Side-chain swaps in a nanobody designed against an ASCH domain protein

The target is an ASCH domain-containing protein from metagenomes. Its site centres on strands, including the one that ends the sequence shown, and the binder is a 123-residue nanobody (VHH). Every structure and outcome here is computed, with nothing measured in a laboratory.

Target sequence: MRIIGFSKKWEKFNNVEFTTFRFPRKDRDWSADEEVQVVLKPRSKEREPLGVARIIHKETLAIRDISKYEAVLDGFANCLDMWLWLGKPKQDKLINKLTLRWLF

Starting nanobody: QVQLVETGGGLVQAGGSLRLSCAASGSTVSTYAMGWFRQAPGKEREFVATIDPYSGSTYYADSVKGRFTISRDNGKNMVYLQMHSLKPEDTAIYYCAAKNFNRATLLGLIVYWGQGTQVTVSS

Predicted starting complex, target first:
Amino acid sequence: MRIIGFSKKWEKFNNVEFTTFRFPRKDRDWSADEEVQVVLKPRSKEREPLGVARIIHKETLAIRDISKYEAVLDGFANCLDMWLWLGKPKQDKLINKLTLRWLF
Amino acid sequence: QVQLVETGGGLVQAGGSLRLSCAASGSTVSTYAMGWFRQAPGKEREFVATIDPYSGSTYYADSVKGRFTISRDNGKNMVYLQMHSLKPEDTAIYYCAAKNFNRATLLGLIVYWGQGTQVTVSS
Repeated sequence: MRIIGFSKKWEKFNNVEFTTFRFPRKDRDWSADEEVQVVLKPRSKEREPLGVARIIHKETLAIRDISKYEAVLDGFANCLDMWLWLGKPKQDKLINKLTLRWLF
Repeated sequence: QVQLVETGGGLVQAGGSLRLSCAASGSTVSTYAMGWFRQAPGKEREFVATIDPYSGSTYYADSVKGRFTISRDNGKNMVYLQMHSLKPEDTAIYYCAAKNFNRATLLGLIVYWGQGTQVTVSS
């Protein structure tokens, strides 16, 4: 069971389902129906297991196609804040929107 | 307050079996997601098994699938981990854990932990 890491505790974690936006991985990308361990700061002494989730949906979209609604649900005030957080990617770059559902 | 107390750890030979028990306070087992985690020396605490409070569906780490079984007894407010075909790699402190999805907080999800019980598998 793979670990999906977060750098902070997001308010979205209080929902039964929540999203995260991840650039596709070339070695082993995330898959729908995969169970994952959700871990805060997994490579630090401050690491904390948050729970276990299933990836119930994976959607690939361009950065330009991320709606304000999606950015707000993901924990950002707006699309600009999300774009800065993601490292100012090109608008046609593809990203995966993962929907996770808590199992634990 | 949620209190969790693990019992049933010990020394066992490889290929052996053990059953761990977790006594939970109040009616925690019927309303919380219950799980088992383990931590070997020098390693991060890792997921072992969980049971959903509503459906009773069970989920396992790949390393224990087919060998371990999580179960519960809501009447006794107990959670169990039945371990078979034990390997030296299973040597760890085993922790019972509880998480209440019905209680959201602004600080995120809270996980309650027991004190742990040692399992040692000799080769």

Numbering is sequential along each chain, without an antibody scheme, and all swaps are in the binder. Initially, binder A33 (CDR1), F37 (framework), T50 (CDR2) and A97, K99 and V111 (CDR3) surround target F104. K99 also hydrogen-bonds to the backbone of target L50 and F104. In CDR3, F101 lies across target W102, L103 and F104, and L109 meets target W102. Each trial is made from and compared with the working design, the best so far, which begins as the starting nanobody.

In trial 1, introducing K99M+F101S+L109I is predicted to lower binding sharply. The variant has no reliable placement on the target, so only the old contacts can be interpreted. Methionine cannot make lysine's side-chain hydrogen bonds, serine removes a ring from a hydrophobic patch, and isoleucine changes the shape facing target W102. Any of these could contribute.

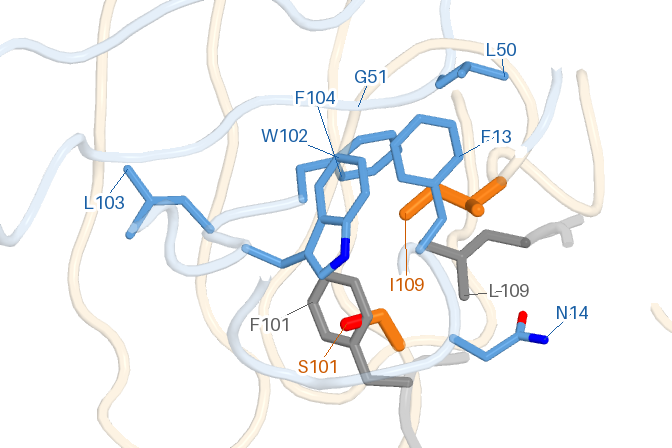
L109I and F101S laid onto the earlier pose near target W102, L103 and F104, with old side chains gray, new ones orange and target residues blue. Throughout, dashed lines are the polar contacts of just the one model drawn; the description keeps to bonds found in a majority of the models.

In trial 2, the computed effect of K99Q+T105I+L107V on binding is a large reduction, again without a dependable complex. Binder T105 and L107 in CDR3 only graze target N14 and K9, respectively, so suspicion falls on position 99. Glutamine can donate hydrogen bonds but lacks lysine's reach and charge.

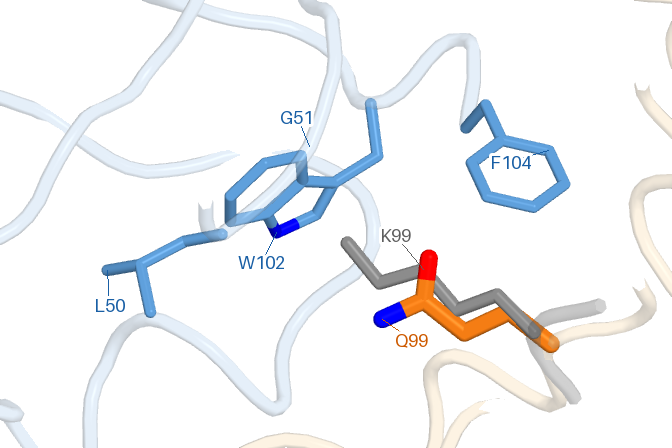
K99Q beside target L50, G51, W102 and F104.

In trial 3, A104L+V111Y renders the nanobody a far weaker predicted binder, and its position becomes uncertain. Binder A104 in CDR3 has no lasting target contact, whereas V111 rests against target F104. Tyrosine may be too bulky there, although an effect of leucine on the loop cannot be excluded.

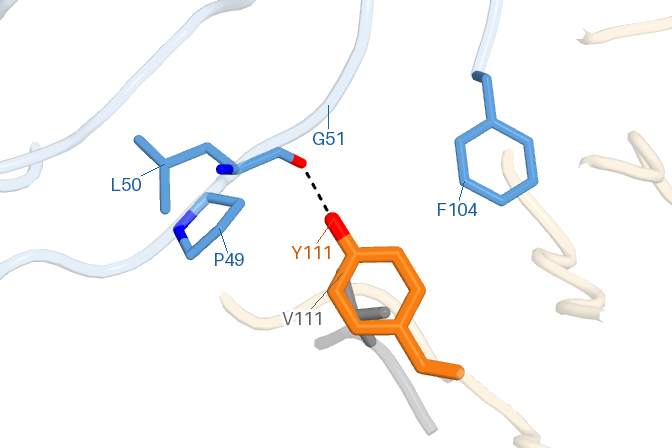
V111Y beside target P49, L50, G51 and F104.

Carrying F101L+G108Q, the trial 4 variant is expected to bind about as well as the working design, which is retained. Binder L101 keeps contact with target W102 and F104 but not L103, and Q108 in CDR3 merely brushes target K9 and N14. An aromatic ring at binder position 101 therefore seems dispensable.

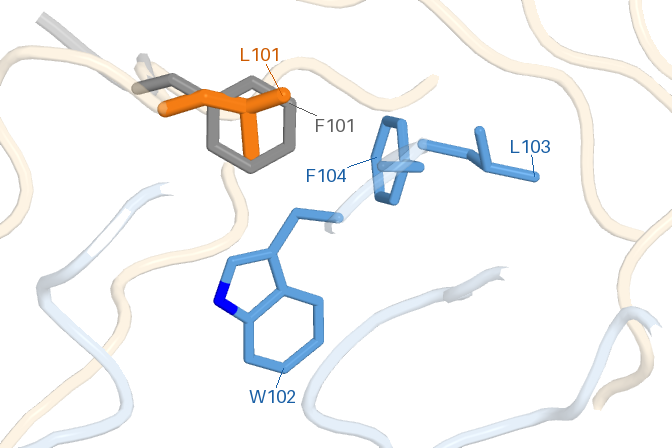
F101L beside target W102, L103 and F104.

In trial 5, the G35R+T50I+G108R variant is severely impaired in modelled binding, with no trustworthy arrangement of the complex. Beforehand, binder G35 in CDR1 just reaches target F104, T50 sits against it, and G108 has no stable contact. A long, charged arginine at 35 could crowd the space for the target's ring, as could the larger isoleucine at 50.

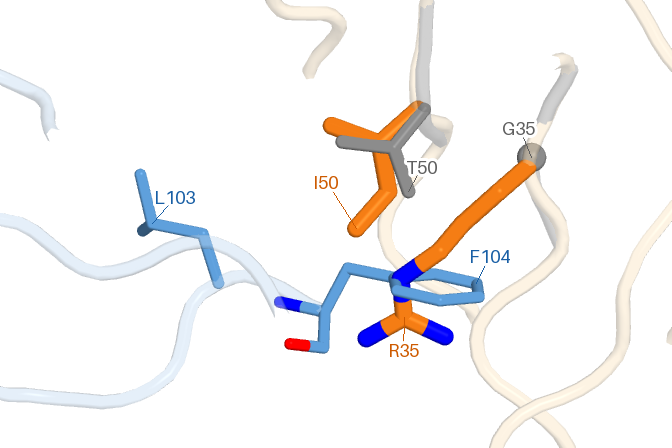
G35R and T50I laid onto the earlier pose near target L103 and F104.

In trial 6, introducing T50N+A104V is predicted to weaken binding greatly, and the nanobody cannot be placed reliably. Asparagine replaces threonine's compact, partly nonpolar side chain with an amide, plausibly a poor neighbour for target F104. However, binder A104 also changes, as in trial 3, and might matter despite lacking a steady contact.

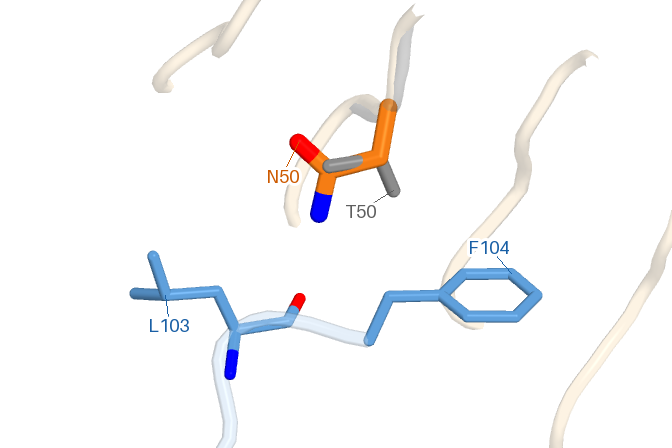
T50N laid onto the earlier pose near target L103 and F104.

In trial 7, the effect of T50M+K99Y+F101Y is a steep fall in predicted binding. No clear binding mode emerges. All three original residues touch target F104, so enlarging them together may overfill its surroundings, and tyrosine is unlikely to reproduce the hydrogen bonds of binder K99.

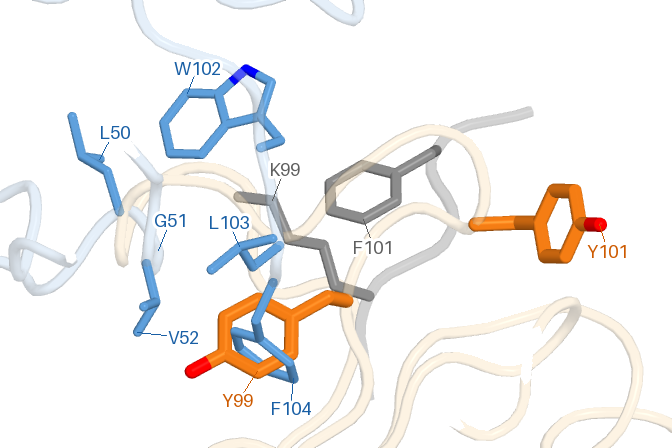
K99Y and F101Y laid onto the earlier pose near target L50, W102, L103 and F104.

In trial 8, K99N+F101V+T105N renders the binder less potent in the prediction. Binder V101 preserves the contacts with target W102, L103 and F104, and N105 still skims target N14. Binder N99 stays against target F104 but loses the hydrogen bonds to the target backbone, probably because it is too short. That loss is the likeliest explanation.

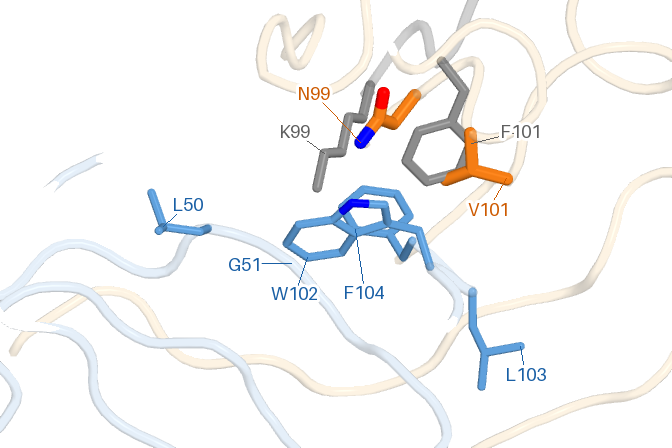
F101V and K99N beside target L50, W102, L103 and F104.

Carrying K99E+T105Q, the trial 9 variant is expected to be a much weaker binder than the working design. Its placement is unresolved. Glutamate would offer a negative charge to the target backbone oxygens that accept lysine's hydrogen bonds, which seems more damaging than the swap at peripheral binder position 105.

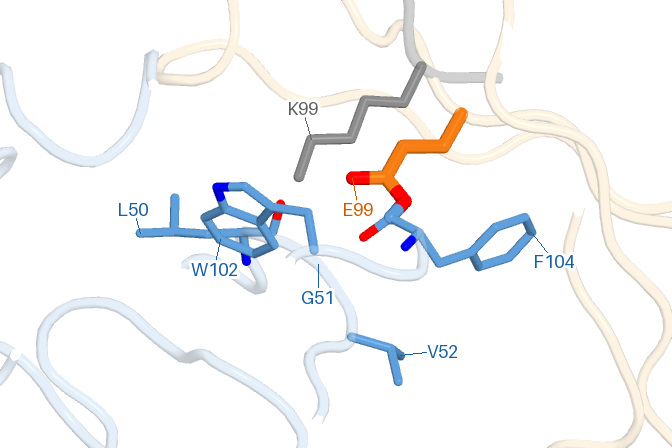
K99E beside target L50, G51, V52, W102 and F104.

In trial 10, predicted binding of the A98M+K99G+T105N variant is heavily impaired, leaving no credible complex to inspect. Glycine removes the hydrogen-bonding side chain and may loosen CDR3, while methionine adds bulk where binder A98 only just meets target F104. The starting nanobody remains the working design.

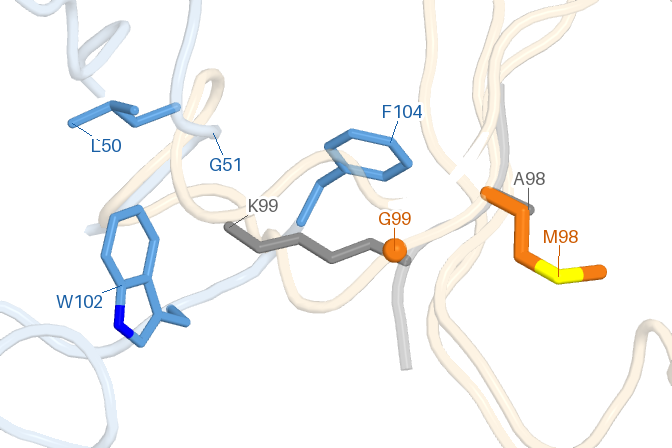
K99G and A98M laid onto the earlier pose near target L50, W102 and F104.

In trial 11, introducing A33Y+V111I is predicted to raise binding, and both swaps are carried forward. Each position keeps its contact with target F104, while Y33 extends to target L103 and I111 to target L50. Elsewhere, binder L106 meets target E11, and binder F101 leaves target W102 and F104. Broader hydrophobic coverage plausibly explains the gain, though neither swap can be credited alone.

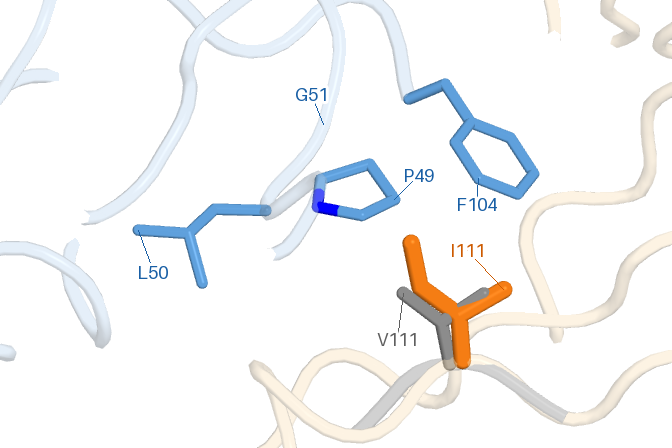
V111I beside target P49, L50, G51 and F104.

In trial 12, the computed effect of F101L+R103P+L107D on binding is an improvement, and this variant becomes the working design. The swapped CDR3 residues touch the target only lightly: position 101 trades packing against target V16 for a glancing contact with N14, P103 grazes target N14 as arginine did, and D107 approaches target K9. Meanwhile binder Y33 gains target W102 and T50 gains target L103, although framework E44 stops packing against target R47. The benefit may come indirectly, from a reshaped loop.

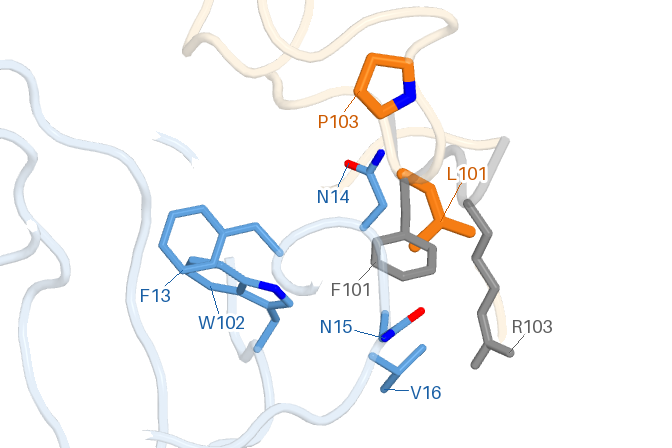
F101L and R103P beside target N14, V16 and W102.

In trial 13, S55V+N100L+P103S renders the nanobody a stronger predicted binder, and all three swaps enter the working design. Binder positions 55 in CDR2 and 100 in CDR3 have no persistent target contact before or after, and S103 gives up proline's faint contact with target N14. The contacts do not explain this result.

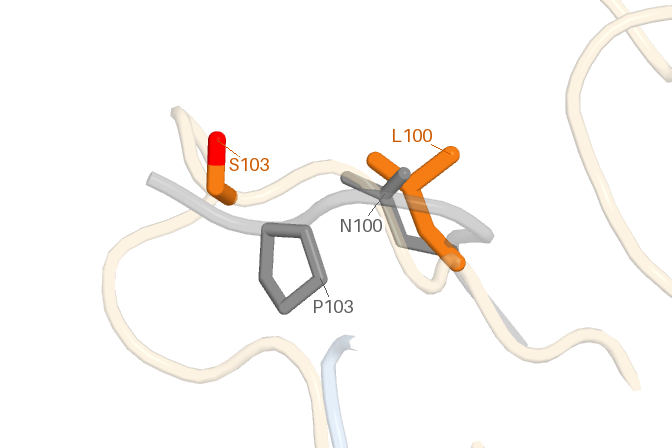
P103S and N100L, with the old binder laid onto the new pose and no target residue close enough to draw.

Carrying V29I+S103P+L106P, the trial 14 variant is expected to bind more strongly than the working design, and replaces it. Binder I29 in CDR1 and P106 in CDR3 make no steady contact, but the restored P103 now settles against target N14, as does binder L101. Binder D107 and L109 gain backbone hydrogen bonds to target K9, while L109 loses its packing against target K9 and F13. The prolines may stiffen CDR3 in a favorable shape, although their contribution is not isolated.

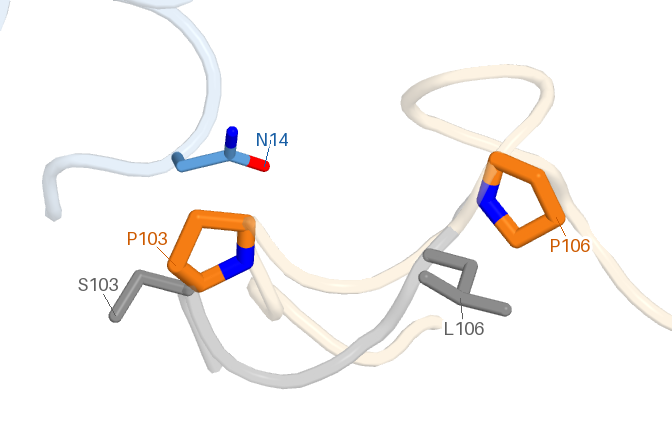
L106P and S103P shown with target N14.

In trial 15, the Y33N+D107K+L109V variant is greatly impaired in modelled binding and is set aside. Binder N33 reaches target F104 but no longer W102 or L103. Binder K107 loses the backbone hydrogen bond to target K9, perhaps through charge repulsion. V109 keeps its own bond but exchanges target W102 for F13. Binder Y54, K99 and L101 also lose packing, while binder W113 gains target P49. Uncovering target W102 is a plausible part of the cost.

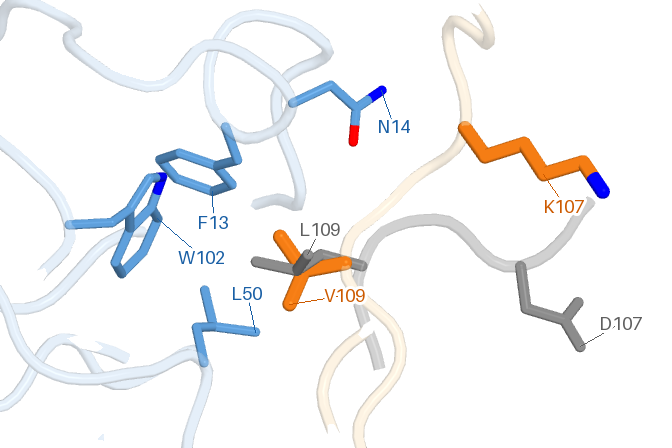
L109V and D107K beside target F13, N14, L50 and W102.

In trial 16, introducing Y33L+Y59R+D107E is predicted to lower binding drastically, so none is kept. Like asparagine, leucine at 33 retains only target F104, suggesting that hydrophobicity cannot replace tyrosine's reach. Binder R59 in CDR2 still touches target L103 and forms a salt bridge with target E35, but sits near the like charge of target R54. Binder E107 loses the backbone hydrogen bond to target K9 despite conserving the charge. Binder T50 and Y54 release target L103 and V16, respectively, and new contacts from P106 to target K9, W10 and E11 evidently do not compensate.

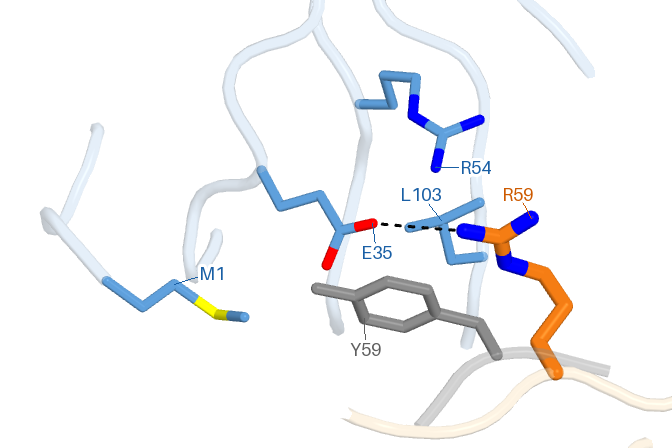
Y59R beside target M1, E35, R54 and L103.

In trial 17, the predicted effect of P103H+I111L on binding is a reduction, and the working design stands. Binder H103 adds a hydrogen bond to the backbone of target N14. However, L111 loses target P49 while keeping L50 and F104, and binder D107 loses its backbone bond to target K9. Proline's rigidity or isoleucine's branching may be worth more than the added bond.

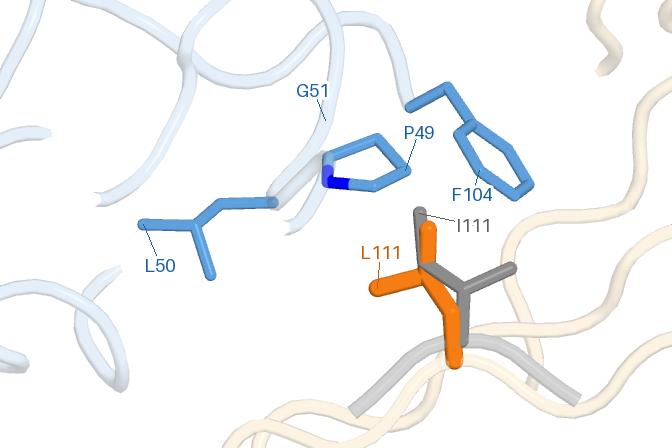
I111L beside target P49, L50, G51 and F104.

In trial 18, Y54D+L101F renders the binder far less potent in the prediction and is not adopted. Binder Y54 in CDR2 leans on target V16, a contact that the short, charged aspartate loses. Binder L101 fits against target N14, V16 and W102, whereas phenylalanine scarcely reaches V16. Binder K99 also loses target W102, and the backbone bonds to target K9 disappear, although L109 regains target F13. The remodelled loop may accommodate a ring poorly, but either swap could be responsible.

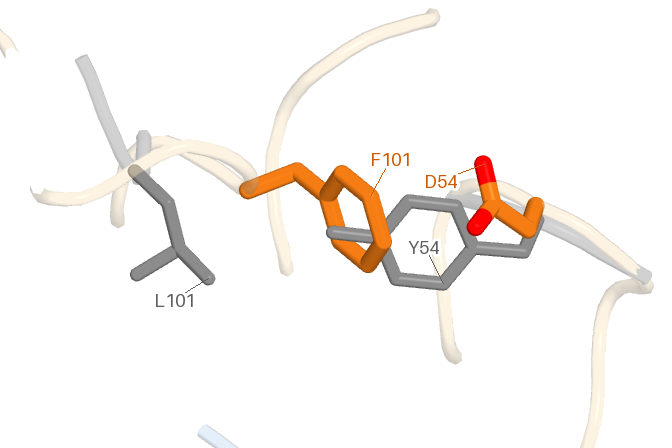
L101F and Y54D, with the old binder laid onto the new pose and no target residue near enough to draw.

The best design overall comes from trial 14 and differs from the start by V29I+A33Y+S55V+N100L+F101L+R103P+L106P+L107D+V111I. Its interface is confidently modelled, and its predicted binding is far better than the starting nanobody's.

Final nanobody: QVQLVETGGGLVQAGGSLRLSCAASGSTISTYYMGWFRQAPGKEREFVATIDPYVGSTYYADSVKGRFTISRDNGKNMVYLQMHSLKPEDTAIYYCAAKLLNPATPDGLIIYWGQGTQVTVSS

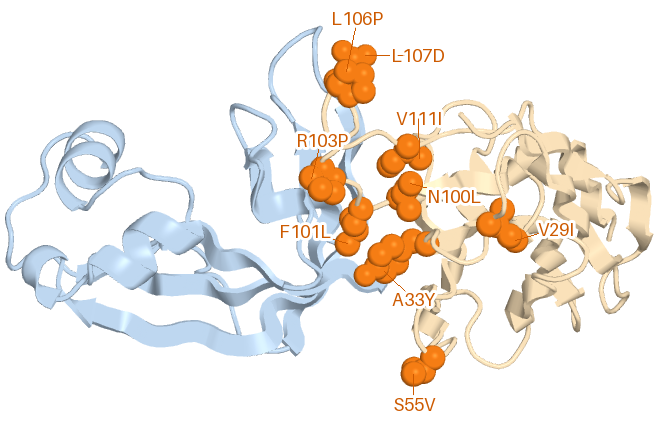
The whole final complex, with the target pale blue, the binder pale orange and side chains that differ from the start as orange spheres.

The predictions favor a binder that encloses target F104 and covers the neighbouring W102, L103 and L50. Binder Y33, F37, T50, A97, K99 and I111 form this core, with a large aromatic preferred at 33, a compact side chain at 50 and a branched aliphatic, best isoleucine, at 111. Lysine at 99 supplies hydrogen bonds to the target backbone, and every variant replacing it fares worse, though always alongside other swaps.

Around that core, the favored design places leucines at 101 and 109 against target W102, tyrosine at 54 against target V16, framework F47 against target V52, and tyrosine at 59 against target E35 and L103. Its CDR3 carries prolines at 103 and 106, rests on target N14 and bonds through its backbone to target K9. As far as combined swaps can show, the predictions argue against shrinking binder position 33, crowding target F104 from positions 35, 50 or 111, putting charges at binder positions 54 or 59, and giving up established packing for a new polar contact.